The target was anaphase-promoting complex subunit 5 from Rhodosorus marinus.

Target sequence: MLAKIHLFLGQQHEALLKIRQITPFALNALPCRYRGEHHLTHAMCMAESDGHAYEEIVAELDRARTSFEKASYLTGYLETEILAAKTADRFSKQKERDQAAREARSISKRIGAAARKLPMVELGRLLSLAAMN

Starting nanobody, numbered sequentially along its chain: QVQLVESGGGLVQAGGSLRLSCAASGFTFDDYPMAWYRQAPGKEREWVAAITGLGGRKRYADSVKGRFTISRDNAKNTVYLQMNSLKPEDTAVYYCNVKGYDDDNYYIDYWGQGTQVTVSA

Co-folded model of the target and the binder:
């Protein structure tokens, strides 16, 4: 959470410091959903900062994908594919961008089928993503 | 100790097929995505393919898409690369790799010894 606040404020270095301060004993004890949120947030911090290679950012995105797969947490997986598409686009990886975008659309449709159970704010965010075509 | 051991390389004629295997040990295999890289003589090592821990997402370099298939068997702690329609340009040492930040926030980057693939015209 604190790292995401720093990203919102454009403080990329501070966000990296905060996300990397999460201690090993806390992360290992977390359910797969929250481990996924950690890896996703770390990838966001890296993507907003200078000095990270594409493959390093993607490795964290893949850790997030794996964690959200284990948790069956579609919302987290969707956010991960959105970041993957944005990251791939920034690094001129057009085919990887297109594949991540296709996966995000597929996940959005699955979430839309279950949308009655989502809060209106989260539903609005997911519908905006589905319209990004 | 993390160990990655590749096998299945060899000499094959263009148009042929090979299946590479990478046996992994020393970490919780299904928690980590796995990747294949290759390095041709005199060139930089390049990424070839990657697969998520449960196999739900697979990615390929443009040069191999449609010809190569990555897969994993988590019961055997093994990742595979099925290589079809091989070209002389695919000649390289192929490496299995695991990398990323672990649950202790240390960056890990482990490589196997590599297996040689040679595609003759």
């Amino acid at each position: 959470m604190l790292a995401k606040i720093h990203l919102f404020l454009g403080q990329q270095h501070e966000a990296l410091l905060k996300i990397r301060q999460i201690t090993p004993f806390a992360l290992n004890a977390l359910p797969c959903r929250y481990r996924g949120e950690h890896h996703l947030t770390h990838a966001m911090c890296m993507a907003e900062s200078d000095g990270h290679a594409y493959e390093e950012i993607v490795a964290e995105l893949d850790r997030a994908r794996t964690s959200f797969e284990k948790a069956s947490y579609l919302t987290g997986y969707l956010e991960t594919e959105i970041l993957a598409a944005k990251t791939a686009d920034r690094f001129s990886k057009q085919k990887e961008r297109d594949q991540a975008a296709r996966e995000a659309r597929s996940i959005s449709k699955r979430i839309g089928a279950a949308a009655r159970k989502l809060p209106m704010v989260e539903l609005g965010r997911l519908l905006s993503l589905a319209a990004m075509n | 100790q993390v160990q990655l051991v590749e096998s299945g390389g060899g000499l094959v004629q263009a148009g042929g097929s090979l299946r590479l295997s990478c046996a992994a040990s020393g970490f919780t295999f299904d928690d980590y995505p796995m990747a294949w890289y290759r390095q041709a003589p005199g060139k930089e090592r390049e990424w070839v393919a990657a697969i998520t821990g449960l196999g739900g997402r697979k990615r390929y370099a443009d040069s191999v898409k449609g010809r190569f298939t990555i897969s994993r068997d988590n019961a055997k702690n093994t990742v595979y690369l099925q290589m079809n329609s091989l070209k002389p340009e695919d000649t390289a040492v192929y490496y299995c790799n695991v990398k990323g930040y672990d649950d202790d926030n240390y960056y890990i980057d482990y490589w196997g010894q590599g297996t040689q693939v040679t595609v003759s015209a």

Every statement about binding rests on a prediction, with structures and outcomes alike computed rather than measured.

In step 1, the binder carrying D to Q at position 30 and G to N at position 56 was predicted to greatly underperform the running best, then the starting design. D30 in CDR1 had formed a salt bridge with target K70, and the G56 backbone in CDR2 had hydrogen-bonded to target E69. The variant had no reliable pose, so the lost charge pairing was only a possible cause.

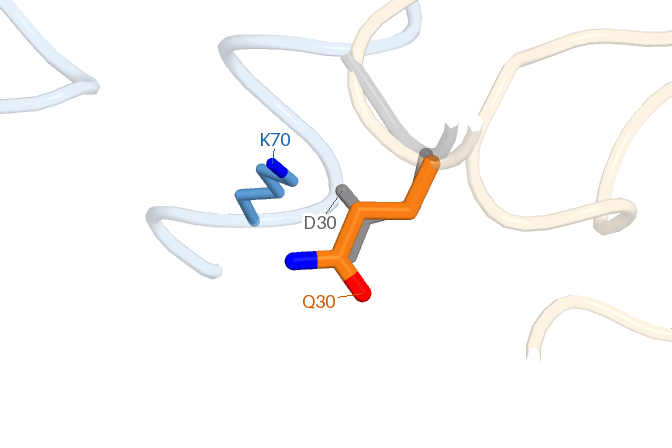
D to Q at position 30 near target K70, overlaid on the earlier pose, with the old side chain gray, the new one orange and target residues blue. Here and below, any dashes link polar atoms that lie close in one sampled model; the discussion ignores those that don't recur across predictions.

In step 2, D to E at positions 103 and 104 produced roughly equivalent predicted binding and was not retained. Both CDR3 residues remained acidic. Position 103 lost its salt bridge to target R35, kept the one to R63 and added packing against P24, which position 104 still touched.

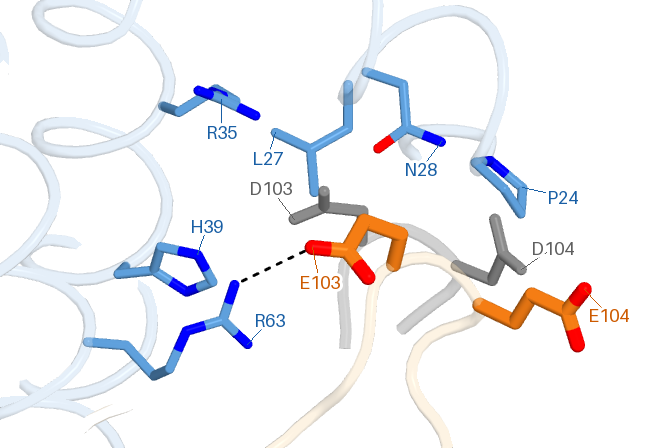
D to E at positions 103 and 104, with target P24, N28, R35 and R63.

In step 3, the computed effect of D to W at position 30, L to F at position 54 and R to T at position 57 was a large reduction in binding. Removing the charges that paired D30 with target K70 and R57 with target E81 may have contributed, but the new contacts were uncertain.

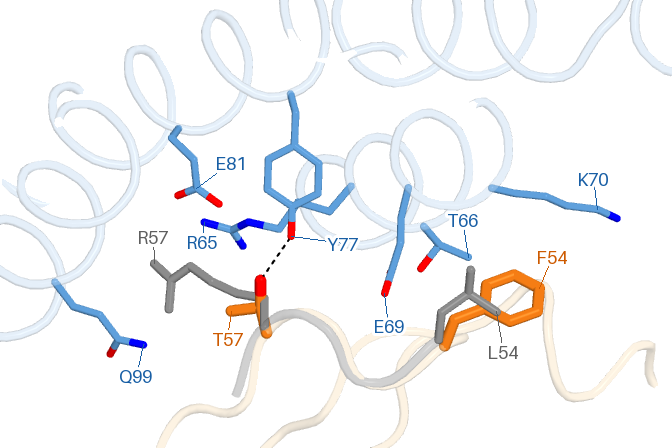
R to T at position 57 and L to F at position 54, with target E69, K70 and E81.

Step 4 combined G to L at position 56, K to P at position 99 and I to V at position 108, which were predicted to be beneficial and gave the new running best. L56 packed against target E69, replacing glycine's backbone hydrogen bond. Position 99 exchanged packing against target A59 for a backbone hydrogen bond to R63, while position 108 made no steady contact before or after. The pose shifted, adding hydrogen bonds from R57 to target Q99 and from Y107 to target H42, although D31 and Y32 lost contacts with target R63. Leucine's bulk and proline's rigidity may have helped, but neither was tested alone.

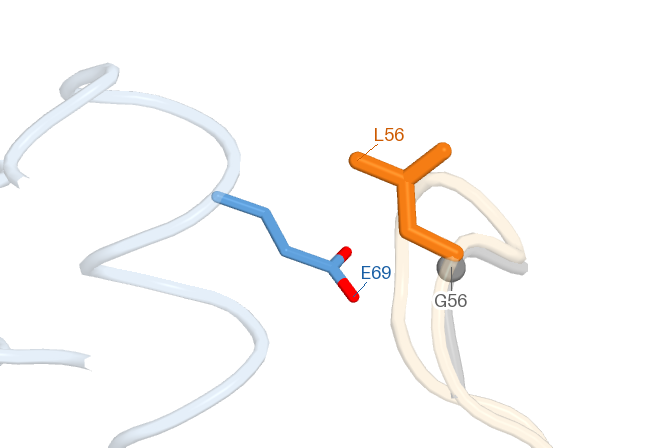
G to L at position 56, beside target E69.

Under L to F at position 54 and Y to S at position 101, in step 5, predicted binding was worse. F54 kept leucine's contacts with target E69 and K70. Y101 had packed against target P24 and L27 and hydrogen-bonded to N28, whereas the small serine made no lasting contact, suggesting that the missing ring was the greater cost.

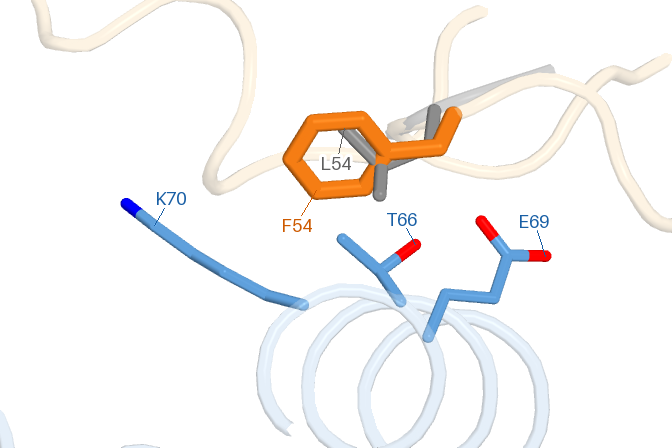
L to F at position 54, with target T66, E69 and K70.

In step 6, the binder carrying D to L at position 30 and Y to R at position 106 underperformed the running best in modelled binding. Neutral L30 only grazed target T66 and K70, without the salt bridge. R106 lost tyrosine's packing against target R20 and its hydrogen bond to the I22 backbone. Binder N105 picked up hydrogen bonds to that stretch of backbone, apparently without making up the loss.

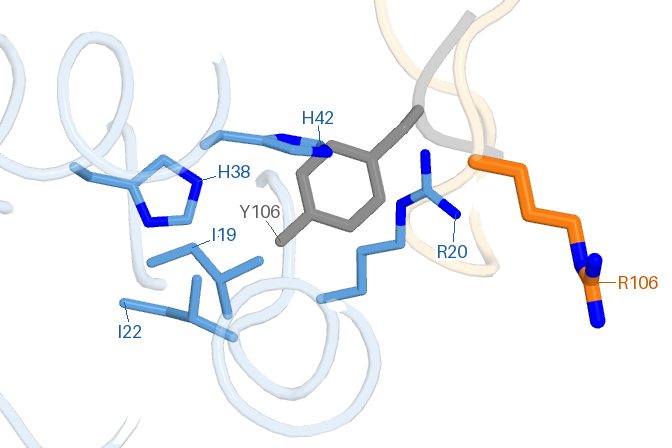
Y to R at position 106, with target R20, I22, H38 and H42.

In step 7, G to Y at position 53 and D to G at position 102 produced much looser predicted binding. The G53 backbone had hydrogen-bonded to target T66, while D102 had only brushed target P24. No dependable pose emerged, but a bulky ring might not fit where glycine lay so close to the target helix.

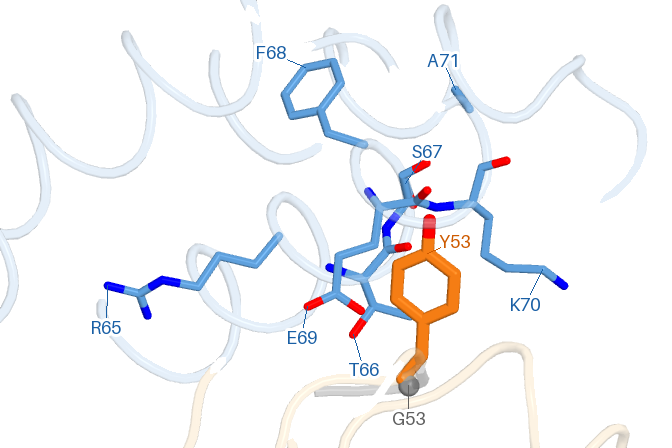
G to Y at position 53, overlaid on the earlier pose near target T66, E69 and K70.

In step 8, the predicted effect of A to K at position 50 and G to Y at position 53 was a large reduction in binding. A50 had scarcely touched target D62, and the variant could not be placed reliably. The recurrence of Y53 strengthened the suspicion of crowding without isolating it.

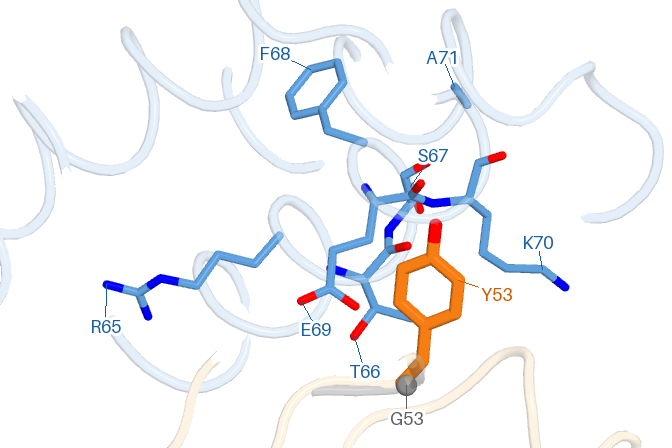
G to Y at position 53, overlaid on the earlier pose along target R65 to A71.

In step 9, T to D at position 52 and G to R at position 100 were predicted to be strongly detrimental. T52 had packed against target R65 and E69 and hydrogen-bonded to the latter, while the G100 backbone had bonded to target R63. Each substitution could have brought like charges together, although no trustworthy pose confirmed this.

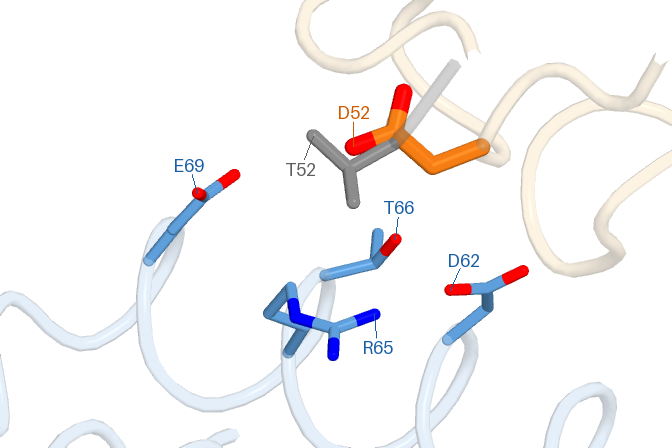
T to D at position 52, with target D62, R65, T66 and E69.

Under D to K at position 31, D to E at position 102 and Y to S at position 106, in step 10, computed binding was far worse. D31 had formed salt bridges with target R35 and K70, which would be expected to repel lysine. Serine also lacked the ring that had rested against target R20. The new pose was unresolved.

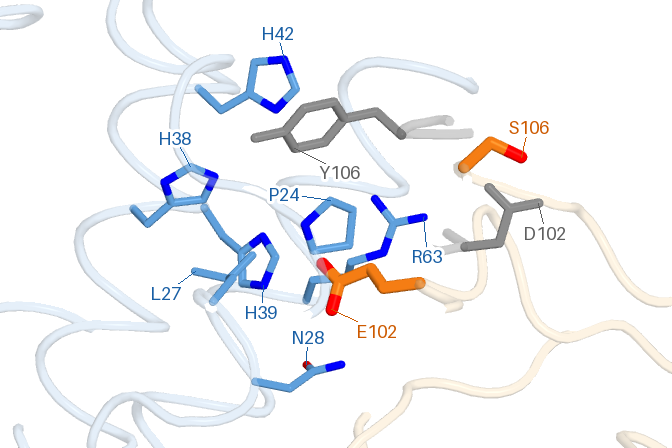
Y to S at position 106 and D to E at position 102, overlaid on the earlier pose near target P24, L27 and H38.

In step 11, the binder carrying P to G at position 33 and T to S at position 52 fell far short of the running best in predicted binding. P33 had packed against target D62 and R63, and T52 against target R65 and E69. Serine retained a hydroxyl, so lost packing or added flexibility seemed plausible, though the pose was uncertain.

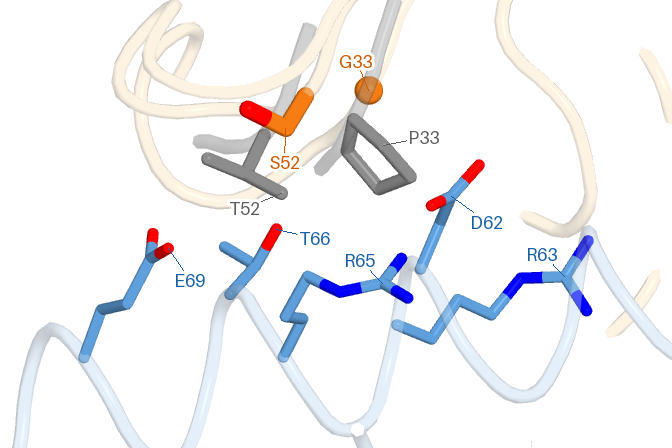
T to S at position 52 and P to G at position 33, with target D62, R63, R65 and E69.

In step 12, R to P at position 59 and P to Y at position 99 produced much looser modelled binding, with no reliable pose. Proline could not replace the salt bridges from R59 to target D62 and E96, and might have distorted the strand. The fate of the backbone bond from position 99 to target R63 was unknown.

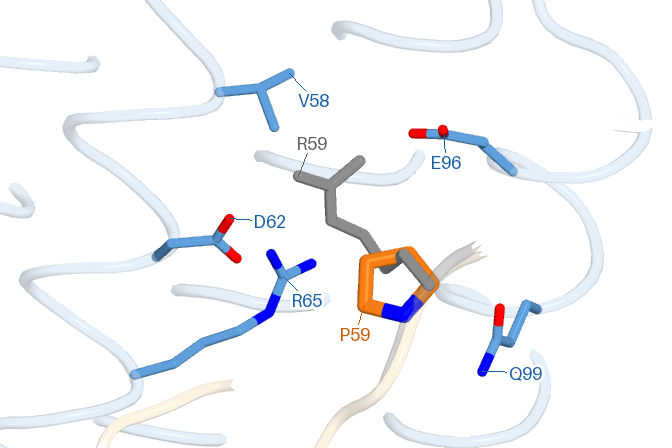
R to P at position 59, overlaid on the earlier pose near target D62, R65 and E96.

In step 13, the computed effect of T to S at position 52 and Y to D at position 107 was a large reduction in binding. The pair removed threonine's methyl group near target R65 and E69, along with a tyrosine that had packed against and hydrogen-bonded to target H42. Either loss could have mattered, and the new contacts could not be established.

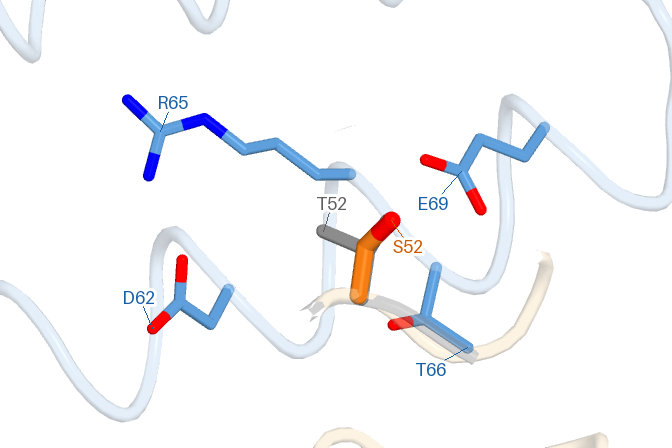
T to S at position 52, overlaid on the earlier pose near target R65 and E69.

In step 14, D to T at position 102 and D to Y at position 104 were predicted to be beneficial, and both entered the running best. D104 had lacked a steady contact, but Y104 packed against target R20, I22, L27, H38 and H42 and hydrogen-bonded to H38. A ring with a polar tip plausibly suited this partly hydrophobic patch, although T102, which made no steady contact, could have helped indirectly. As the pose shifted, Y32 gained contacts with target N28 and R63, Y101 packed against target R20, and Y107 left target H42.

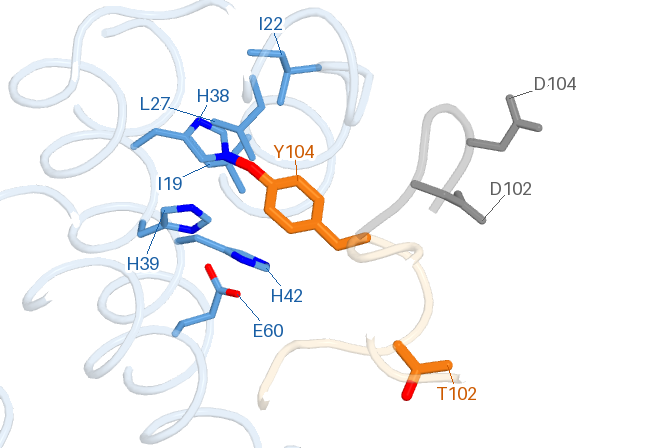
D to Y at position 104 and D to T at position 102, with the old binder overlaid on the new pose near target I22, L27, H38 and H42.

Under T to V at position 52, G to L at position 55 and L to R at position 56, in step 15, predicted binding was far worse. All three original residues had touched target E69, G55 only lightly. Valine lacked threonine's hydrogen-bonding hydroxyl, and the larger neighbours might have disturbed the turn, but no dependable pose distinguished these explanations.

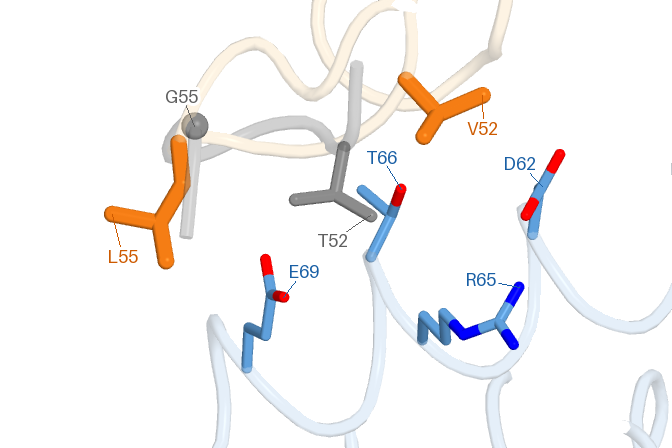
T to V at position 52 and G to L at position 55, with target R65, T66 and E69.

In step 16, the binder carrying P to Y at position 99 and N to Y at position 105 was predicted to underperform the running best. Y99 kept proline's contacts and added packing against target D62 and R63. However, positions 105 and 32 stopped packing against target R63, and Y101 lost packing against target R20 and H42, perhaps outweighing the gain.

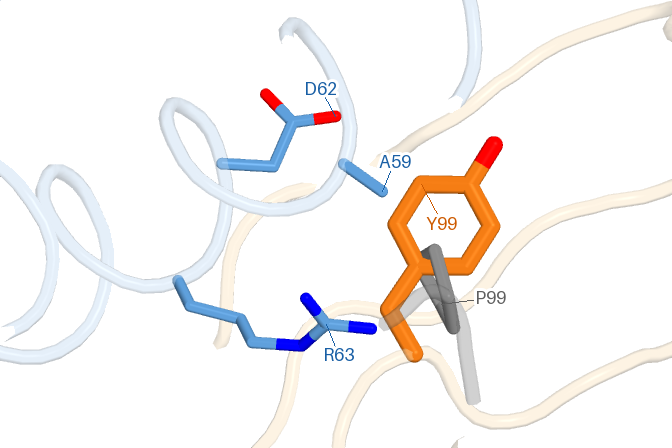
P to Y at position 99, with target A59, D62 and R63.

In step 17, T to S at position 52, L to K at position 56 and Y to D at position 104 produced much looser predicted binding. The substitutions removed the ring lying against target L27, H38 and H42 and altered both side chains at 52 and 56 beside target E69. Without a reliable pose, their contributions remained unclear.

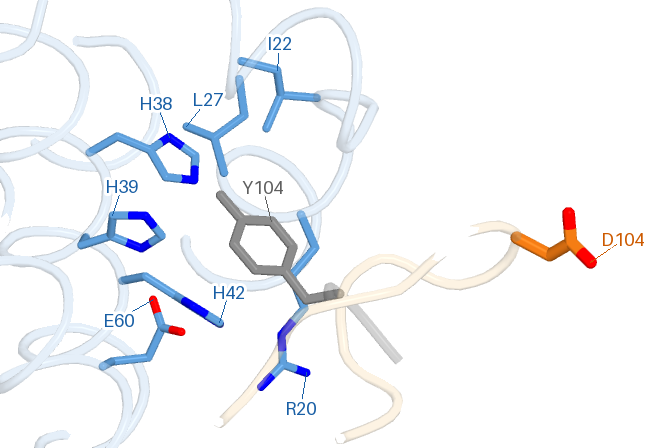
Y to D at position 104, overlaid on the earlier pose near target I22, L27, H38 and H42.

The overall best design came from step 14 and carried L56, P99, T102, Y104 and V108. It was predicted to bind far better than the starting nanobody, with a confidently modelled interface.

Final sequence: QVQLVESGGGLVQAGGSLRLSCAASGFTFDDYPMAWYRQAPGKEREWVAAITGLGLRKRYADSVKGRFTISRDNAKNTVYLQMNSLKPEDTAVYYCNVPGYTDYNYYVDYWGQGTQVTVSA

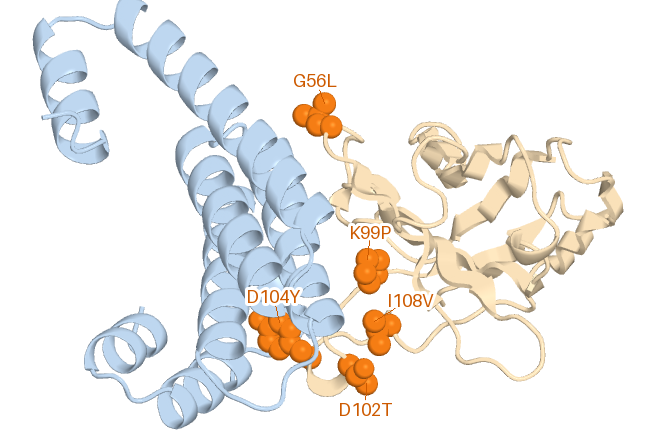
The final complex, with the target pale blue, the binder pale orange and side chains that differ from the start as orange spheres.

The predictions favored acidic binder residues at 30 and 31, facing the target's K70 and R35 patch, and arginines at 57 and 59, reaching target E81 and the D62 and E96 pair respectively. Along the target helix from A59 to K70, they favored binder prolines at 33 and 99, threonine at 52, glycine at 53 and leucines at 54 and 56. In CDR3, they favored tyrosines at 101, 104 and 106, covering the target surface around R20, P24, H38 and H42. They disfavored variants that removed the CDR1 or CDR2 salt bridges, added bulk at 53, replaced T52 even with serine, or gave up those tyrosines. Because substitutions always came in groups, each single-position preference remained an inference.